Shaping a Minibinder for an Aeromonas DUF4154 Protein

The starting design is a 66-residue minibinder that lays a helix, several strands and a loop against a DUF4154 domain-containing protein from Aeromonas. All structures and binding effects here are model predictions, so experiments might show something different.

Target sequence: MDKPPSHRLVAGILALGLTSVLPSQTQACGYDMLVGDPFALAWPGTLDIAIATAGAISAKTIDPIPALTGGEGFVRAQQWLLQLKDQLQRADQPGGFSILLVDSGLWSKMRGKEVLLLQLHSPSPTPRDRVVLVSEAGLNALLTRQISVDQALRLGVLSLPQDPDHQLGPHLRQALAPTDADSSKTG

Starting binder: DASERYRRALRRIRRQVRAYARRRGYRDPRIQPRRDGTLFVTFTDPNGNRFRLLINLRRPFVFRAV

In silico complex, binder last:
């Protein structure tokens, strides 16, 4: 009796084929396990990111994003994560990490050594994993260069709660910096 | 008891929201629970402008600036 978990995987139908290791989804894992404080049970600091993001949008420091739910929201989240992967791929040694999109509670993982592969709907990170927490508006702002990584950290829309070898921050700064084409503009 | 767990969760969220507001100069944070499992969290920034965050405590987890 294979659970009908795929019914509720609306947000990740296309990507779930790639992450078929997910056993079951609608159970208490992640979103539906309690009435109360999901921020306390998900990952420390995610409420701070949500508040920081609302504040940064109100201050017009970053652009709001349209609300989307279900599969359309998941497809948009996938596109942002693929853009991040592509920018990280410019570095010679990107290295893997887990990333939480705080808005939806979507865990994903960048896997690999020289070539990164995106795994959507990944399991929760382990204590050895590098971990990134970011809001969707924060990620969009980073990818479109509205803010730098340092600005995102200072605003609190991005957080690196687990970076055991201290390499995740520098890699993100390099990947999301102005490209060499921008800095090599000679004309 | 589900009722007590819920109250404890609200106290924890209120504490975190108030601590965050103090660090950033936001004032008068308010939390309004709703029957559908969402919370309206409202802040006043240092300039007196109000903004709101909608938090979904059930699923999917969603927040929105309003």
């Amino acid at each position: 009796m294979d659970k009908p978990p795929s019914h509720r995987l609306v947000a990740g139908i296309l990507a779930l084929g790639l992450t078929s290791v997910l056993p079951s989804q609608t159970q208490a894992c992640g979103y539906d396990m309690l009435v109360g404080d999901p921020f306390a049970l998900a990952w420390p600091g995610t409420l701070d990111i949500a508040i920081a993001t609302a504040g940064a949008i109100s201050a017009k420091t970053i652009d709001p994003i349209p609300a989307l739910t279900g599969g359309e929201g998941f497809v948009r989240a996938q596109q942002w994560l693929l853009q991040l992967k592509d920018q990280l791929q410019r570095a010679d040694q990107p290295g893997g990490f887990s990333i939480l999109l705080v808005d939806s509670g979507l865990w994903s993982k960048m896997r690999g050594k020289e070539v990164l592969l995106l795994q959507l709907h990944s399991p929760s990170p382990t204590p050895r994993d590098r971990v990134v927490l970011v809001s969707e508006a924060g990620l969009n702002a980073l990818l479109t260069r509205q803010i730098s990584v340092d600005q995102a950290l200072r605003l609190g829309v991005l957080s690196l709660p687990q970076d055991p070898d201290h390499q995740l921050g520098p890699h993100l700064r390099q990947a999301l910096a102005p490209t060499d084409a921008d800095s090599s503009k000679t004309g | 008891d589900a009722s007590e767990r819920y109250r404890r969760a609200l106290r924890r969220i209120r504490r975190q929201v108030r601590a965050y507001a103090r660090r950033r100069g936001y004032r008068d944070p308010r939390i309004q629970p709703r029957r559908d499992g969402t919370l309206f969290v409202t802040f006043t920034d240092p300039n007196g402008n109000r903004f709101r965050l909608l938090i979904n405590l059930r699923r999917p987890f969603v927040f929105r600036a309003v």

The binder's helix runs past target Leu47 and Ile51, with salt bridges to Asp37 and Asp48. Its strands cover the target helix from Ala50 to Ser58, and its loop forms backbone hydrogen bonds with target Asp103 and Ser104. Each step swaps binder residues in the best design so far and is compared with that design.

Would Tyr20→Leu/Phe51→Tyr weaken the binder's hold, given that helix residue Tyr20 rests on target Asp48 and Ile51, and strand residue Phe51 on Ala54, Gly55 and Ser58? Yes, the predicted hold is far weaker. No reliable pose emerges. Leucine may cover too little surface, or the new hydroxyl may crowd the target helix.

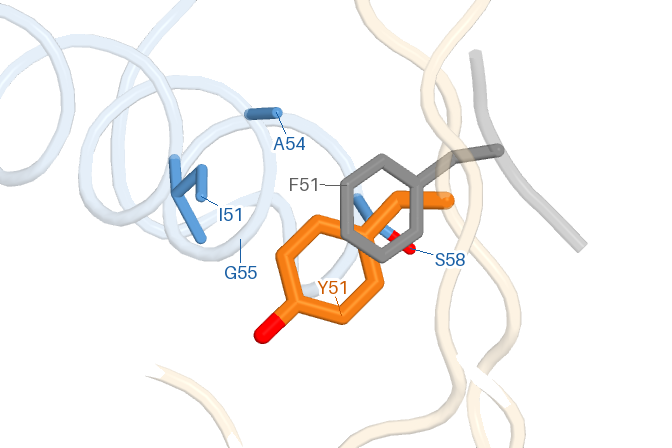
Phe51→Tyr beside target Ile51, Ala54, Gly55 and Ser58, with the old side chain gray, the new one orange and target residues blue. Each close-up shows one of several predicted models, with close polar atoms joined by dashes; the text follows the consensus of the predictions, so the two can differ.

Would Val17→Ile/Phe43→Trp improve the binder, where helix residue Val17 grazes target Leu47 and Ile51, and strand residue Phe43 leans on Ile51? Probably not; it looks worse. Ile17 meets target Leu47 and Trp43 keeps Ile51, but the pose shifts and contacts with Gly55, Ala50 and Val102 disappear. The added bulk may push the surfaces apart.

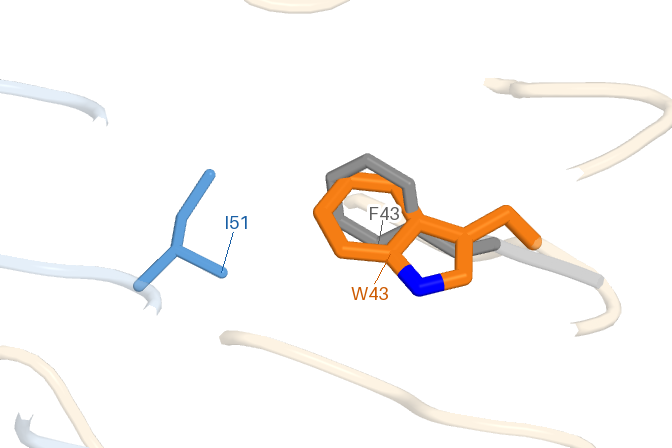
Phe43→Trp near target Ile51, with the old binder laid onto the new pose.

Does binding drop with Phe51→Tyr/Arg64→Pro, which changes the ring over target Ala54 and Gly55 and a last-strand residue skimming Ala67? Yes, predicted binding drops sharply. The complex has no dependable pose. Proline can disrupt a strand, though Tyr51 now appears in two large setbacks and is also suspect.

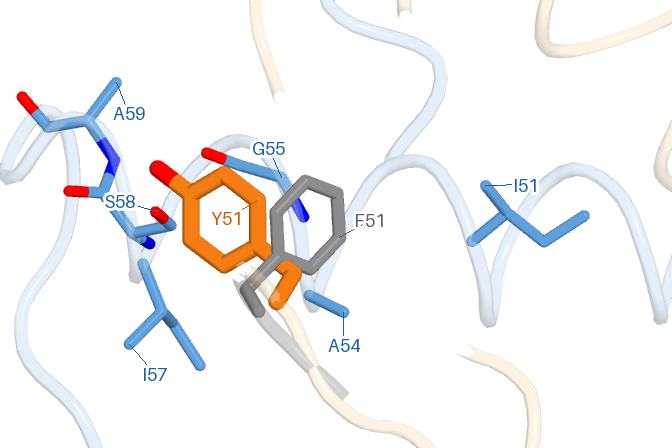
Phe51→Tyr near target Ala54, Gly55 and Ser58, with the variant laid onto the earlier pose.

Is it true that Ile13→Lys/Val17→Trp, replacing helix residues that respectively touch and graze target Leu47, leaves binding about equal? No, the variant is predicted to bind far worse. Its placement is uncertain. A charge and a bulky ring probably fit poorly against this hydrophobic patch.

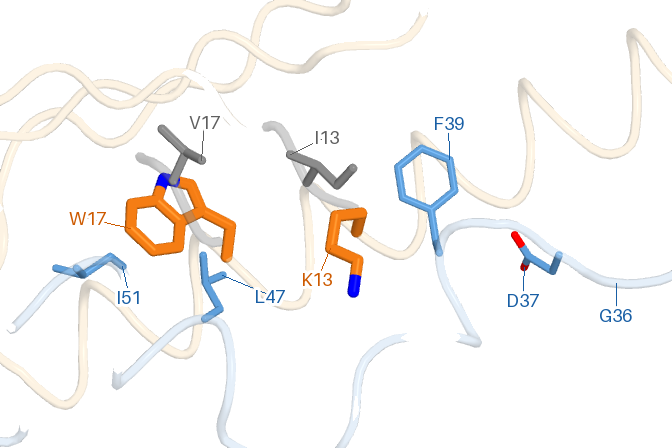
Ile13→Lys/Val17→Trp near target Phe39, Leu47 and Ile51.

Is binding lost with Ala9→Asn/Arg12→His/Ala65→Lys, when Ala9 touches target Asp37, Arg12 forms a salt bridge with it, and last-strand Ala65 meets Ala54 and Ile57? Yes, modelled binding declines. The bridge disappears, Lys65 finds no lasting partner and the pose moves. Either end of the interface could be responsible.

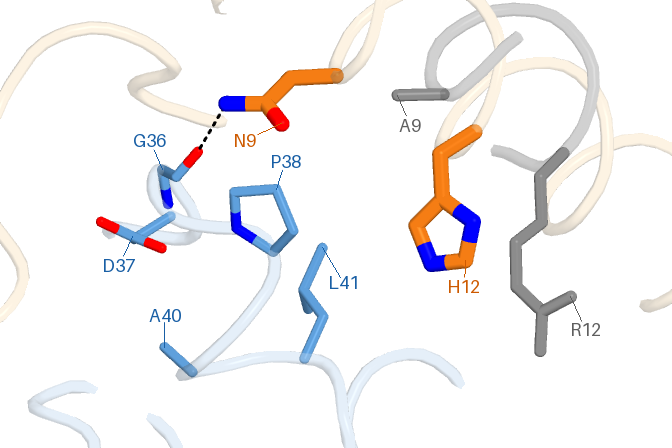
Ala9→Asn/Arg12→His near target Asp37, Ala40 and Leu41.

Will Phe43→Ser/Leu53→Tyr/Phe61→Asn bind worse, given that strand residues 43 and 53 touch target Ile51 and loop residue Phe61 lies against Pro38 and Val102 through Ser104? Yes, far worse in the prediction. No convincing pose forms, perhaps because so much hydrophobic surface turns polar at once.

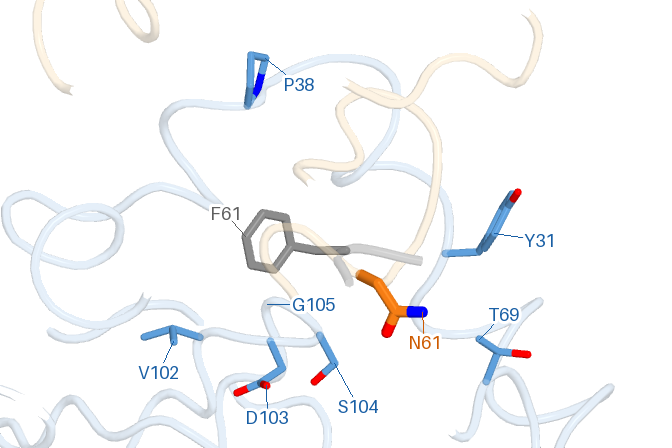
Phe61→Asn near target Pro38, Val102, Asp103 and Ser104.

Would Thr42→Ser/Phe63→Tyr compromise the hold, with Thr42 off the interface and last-strand Phe63 nestled among target Ala50, Thr53, Val102, Asp103 and Ser135? Unlikely; the hold would probably tighten, and both swaps are kept. Tyr63 retains much of the ring's packing and adds a hydrogen bond to target Asp103. That may explain the gain, although Ser42, still without a partner, arrives alongside it.

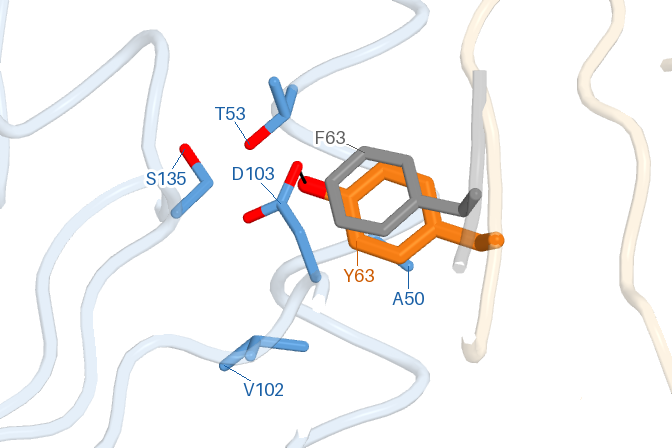
Phe63→Tyr among target Ala50, Thr53, Val102, Asp103 and Ser135.

Would Ala9→Gln/Gly25→Arg/Arg59→Gly make a better binder, where Ala9 touches target Gly36 and Asp37, Gly25 has no steady contact, and loop residue Arg59 meets Asp32? Probably, yes, and all three carry forward. Gln9 stays on target Asp37, Arg25 finds no partner and Gly59 only brushes Leu34. These contacts do not explain the gain.

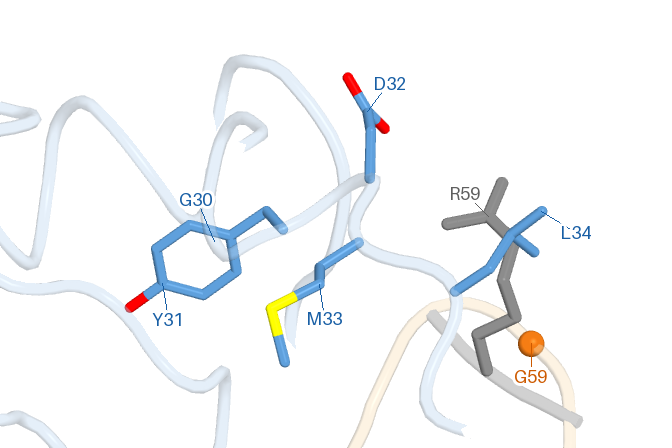
Arg59→Gly near target Tyr31, Asp32 and Leu34.

Does binding fall with Arg52→Glu/Leu57→Trp, replacing a strand residue that grazes target Ala54 and a loop residue that grazes Gly36 and Pro38? Yes, computed binding falls steeply. Trp57 settles against target Pro38, but binder residues 62, 63 and 65 each lose some packing. The large ring may dislodge that stretch, or glutamate may suit this acidic target poorly.

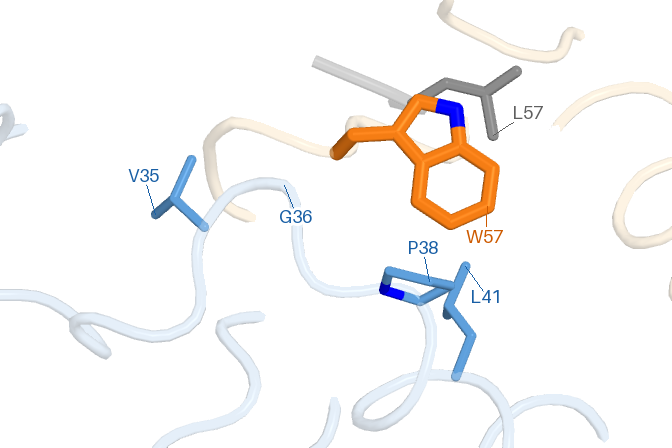
Leu57→Trp near target Gly36, Pro38 and Leu41.

Is binding about equal after Phe61→Val/Val62→Thr, given that Phe61 now only skims target Asp103, while Val62 touches Pro38, Asp103 and Ser104 and hydrogen-bonds to Asp103's backbone? No, predicted binding is worse. Val61 reaches target Pro38 and Phe39, but Thr62 loses the packing and backbone bond, which may outweigh that addition.

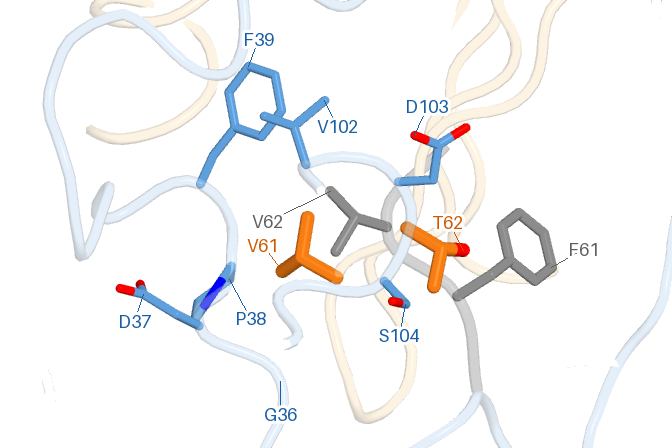
Phe61→Val/Val62→Thr near target Pro38, Phe39, Asp103 and Ser104.

Is binding lost with Arg12→Tyr/Arg52→Tyr/Arg58→Met, where Arg12 pairs with target Asp37, Arg52 skims Ala54 and loop residue Arg58 has no steady partner? Yes, it declines in the model. Tyr12 merely brushes target Leu41 and the pose shifts. Leaving Asp37 without a replacement bond may contribute, as may removing so much positive charge.

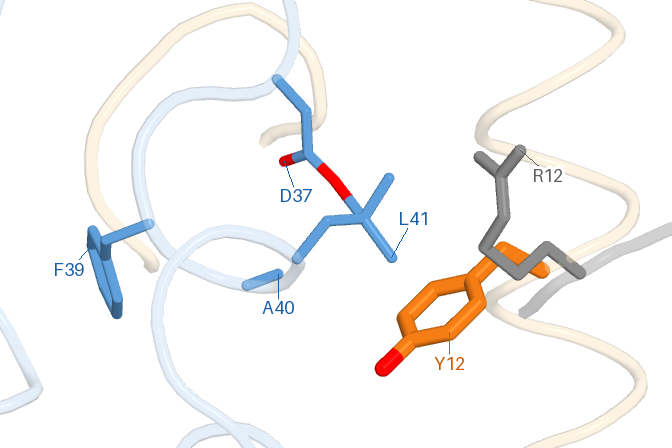
Arg12→Tyr near target Asp37, Phe39 and Leu41.

Will Tyr20→Phe/Phe51→Val bind worse, with Tyr20 lying on target Asp48, Ile51 and Ala52, and Phe51 on Ile51, Ala54, Gly55 and Ser58? No, it is predicted to bind better, and both swaps stay. Phe20 keeps the same partners, while Val51 covers target Ala54 and Gly55. Binder Asn49 and Arg50 now reach target Ser58, and Tyr63 trades its side-chain bond to Asp103 for one to Thr46. The smaller valine may let the strand approach more closely.

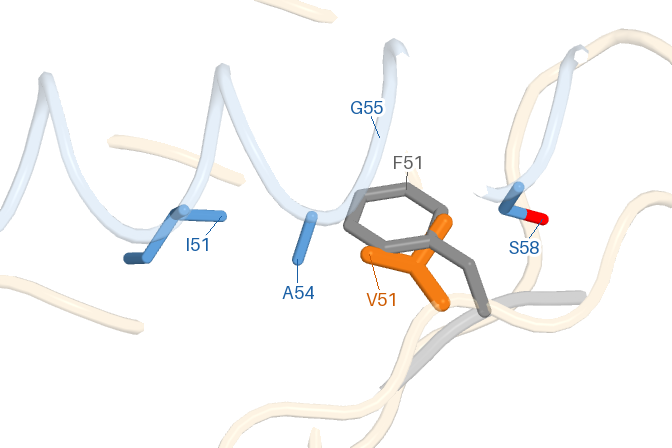
Phe51→Val beside target Ile51, Ala54, Gly55 and Ser58.

Would Asn49→Ile/Pro60→Ser loosen the hold, given that strand residue Asn49 touches target Ser58 and loop residue Pro60 touches Thr69? Yes, it probably would. Ile49 adds target Ala59, but Ser60 makes only glancing contacts, and binder Arg24 loses its hydrogen bond to the backbone of target Leu155. Proline may help by stiffening the loop.

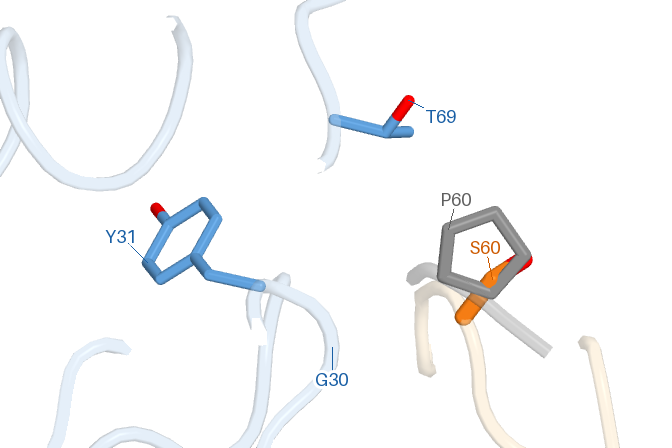
Pro60→Ser near target Gly30, Tyr31 and Thr69.

Would Gln16→Ile/Tyr63→Ile improve matters, where helix residue Gln16 meets target Leu47, and Tyr63 bonds to Thr46 and Asp103 while touching Leu47 and Ala50? Probably not; it looks far worse. Ile16 adds target Leu41 and Ala42, but Ile63 retains only Ala50 and the pose shifts. A short, branched side chain seems unable to replace the ring.

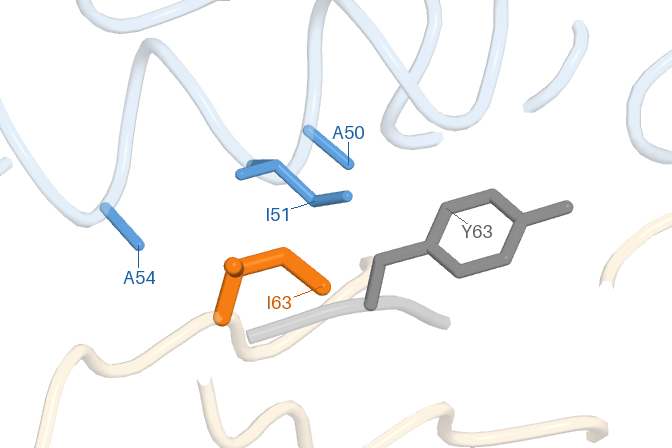
Tyr63→Ile near target Ala50, Ile51 and Ala54, with the old binder laid onto the new pose.

Does binding drop with Arg50→Lys/Leu53→Met/Val62→Trp, when Arg50's backbone bonds to target Ser58, Leu53 covers Ala50 and Ile51, and Val62 lies against Pro38 and Ser104 with a backbone bond to Asp103? Yes, predicted binding drops. The pose moves, Met53 slides toward target Ala54, and both backbone bonds vanish. Trp62 finds no stable contact and may be too large for valine's place.

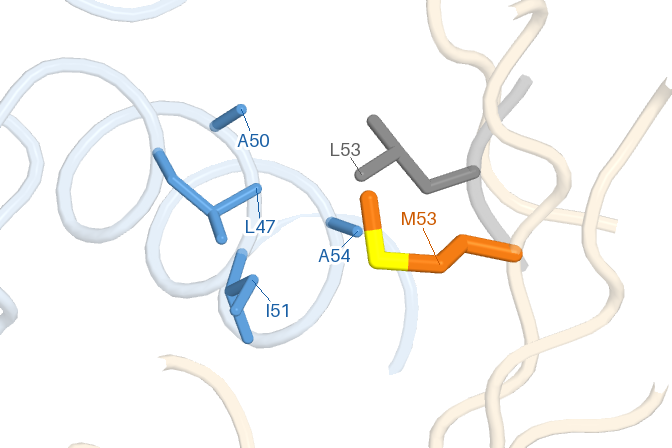
Leu53→Met near target Ala50, Ile51 and Ala54.

Is it true that Phe43→Ala/Arg58→Asn/Tyr63→Phe binds about equally, given that Phe43 touches target Ile51, Arg58 skims Leu34 and Val35, and Tyr63 bonds to Thr46? Yes, the predictions are about equal, so the swaps are not adopted. Ala43 loses contact, but binder Val17 picks up target Ile51, and Phe63 sits among Ala50, Thr53, Val102 and Asp103. This suggests that the ring at 63 matters more than its hydroxyl.

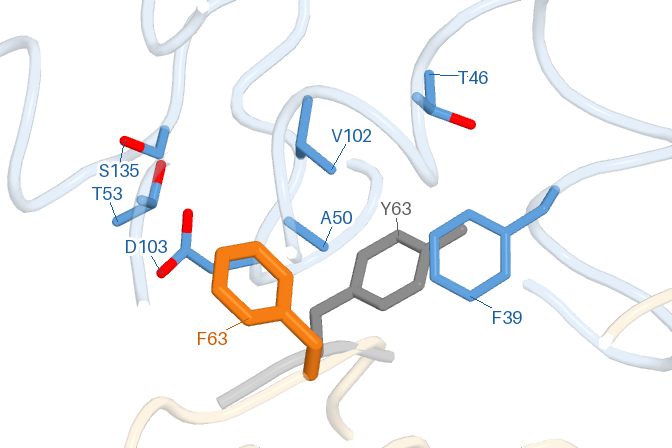
Tyr63→Phe among target Thr46, Ala50, Thr53, Val102 and Asp103.

Is binding lost with Gly59→Lys/Tyr63→Glu, where Gly59 brushes target Met33 and Leu34, and Tyr63 lies between Ala50 and Asp103? Yes, modelled binding declines sharply. Lys59 only grazes target Pro38, Glu63 has no steady partner and the pose shifts. A negative charge probably fits badly in a partly hydrophobic site beside an aspartate.

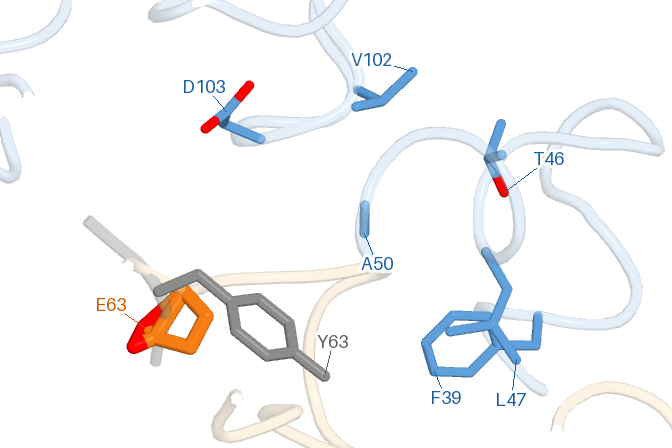
Tyr63→Glu near target Thr46, Ala50, Val102 and Asp103.

Will Gln9→Tyr/Arg12→Met/Phe61→Tyr bind worse, with Gln9 bonded to target Gly36's backbone, Arg12 paired with Asp37 and touching Phe39, and Phe61 skimming Gly30 and Asp103? No, predicted binding is about the same, and the earlier design stays. The salt bridge goes, but Tyr9 hydrogen-bonds to target Asp37 and joins binder Ile55 and Leu57 against Phe39, which may compensate.

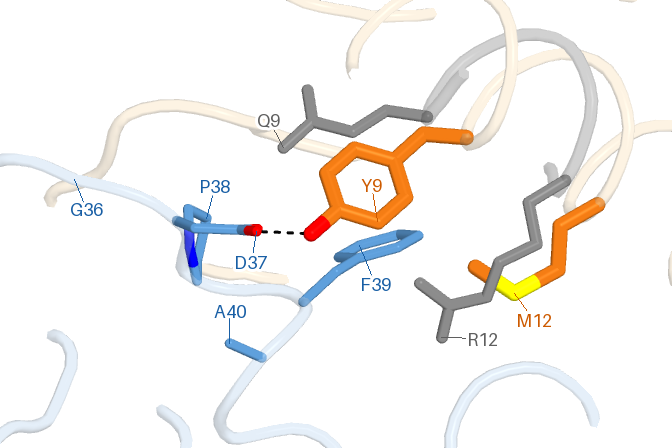
Gln9→Tyr/Arg12→Met near target Gly36, Asp37 and Phe39.

The best design overall carries Ala9→Gln/Tyr20→Phe/Gly25→Arg/Thr42→Ser/Phe51→Val/Arg59→Gly/Phe63→Tyr. It is predicted to bind far better than the start, with a confidently modelled interface.

Final binder: DASERYRRQLRRIRRQVRAFARRRRYRDPRIQPRRDGTLFVSFTDPNGNRVRLLINLRGPFVYRAV

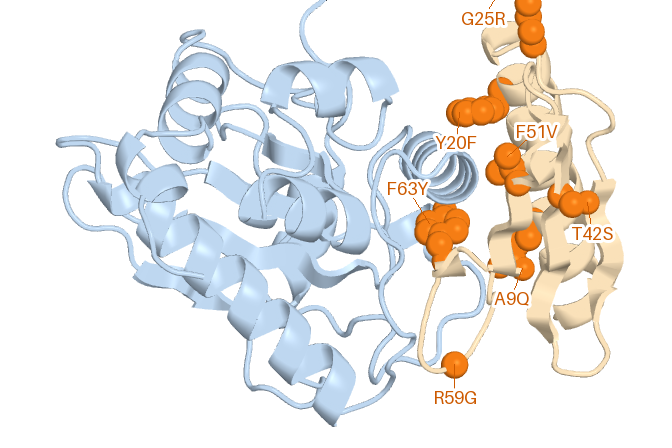
The final complex, with the target pale blue, the binder pale orange and side chains that differ from the start as orange spheres.

Because every step combines swaps, lessons about single positions remain inferences. The predictions favor an aromatic ring, tyrosine or phenylalanine, at binder position 63 between target Ala50 and Asp103. They favor valine at 62, with backbone bonding to target Asp103, and compact valine at 51 over target Ala54 and Gly55. Around target Phe39, Leu47 and Ile51, they favor the binder's hydrophobic Ile13, Phe20 and Leu53. Target Asp37 appears to want a bonding partner, either binder Arg12 or a hydrogen-bond donor at 9, while binder Arg23, never varied, pairs with target Asp48.

The predictions argue against tyrosine at binder position 51, isoleucine or glutamate at 63, lysine at 13, and tryptophan at 17, 43, 57 or 62. Extra bulk in those last positions can add a local contact while unsettling the wider fit.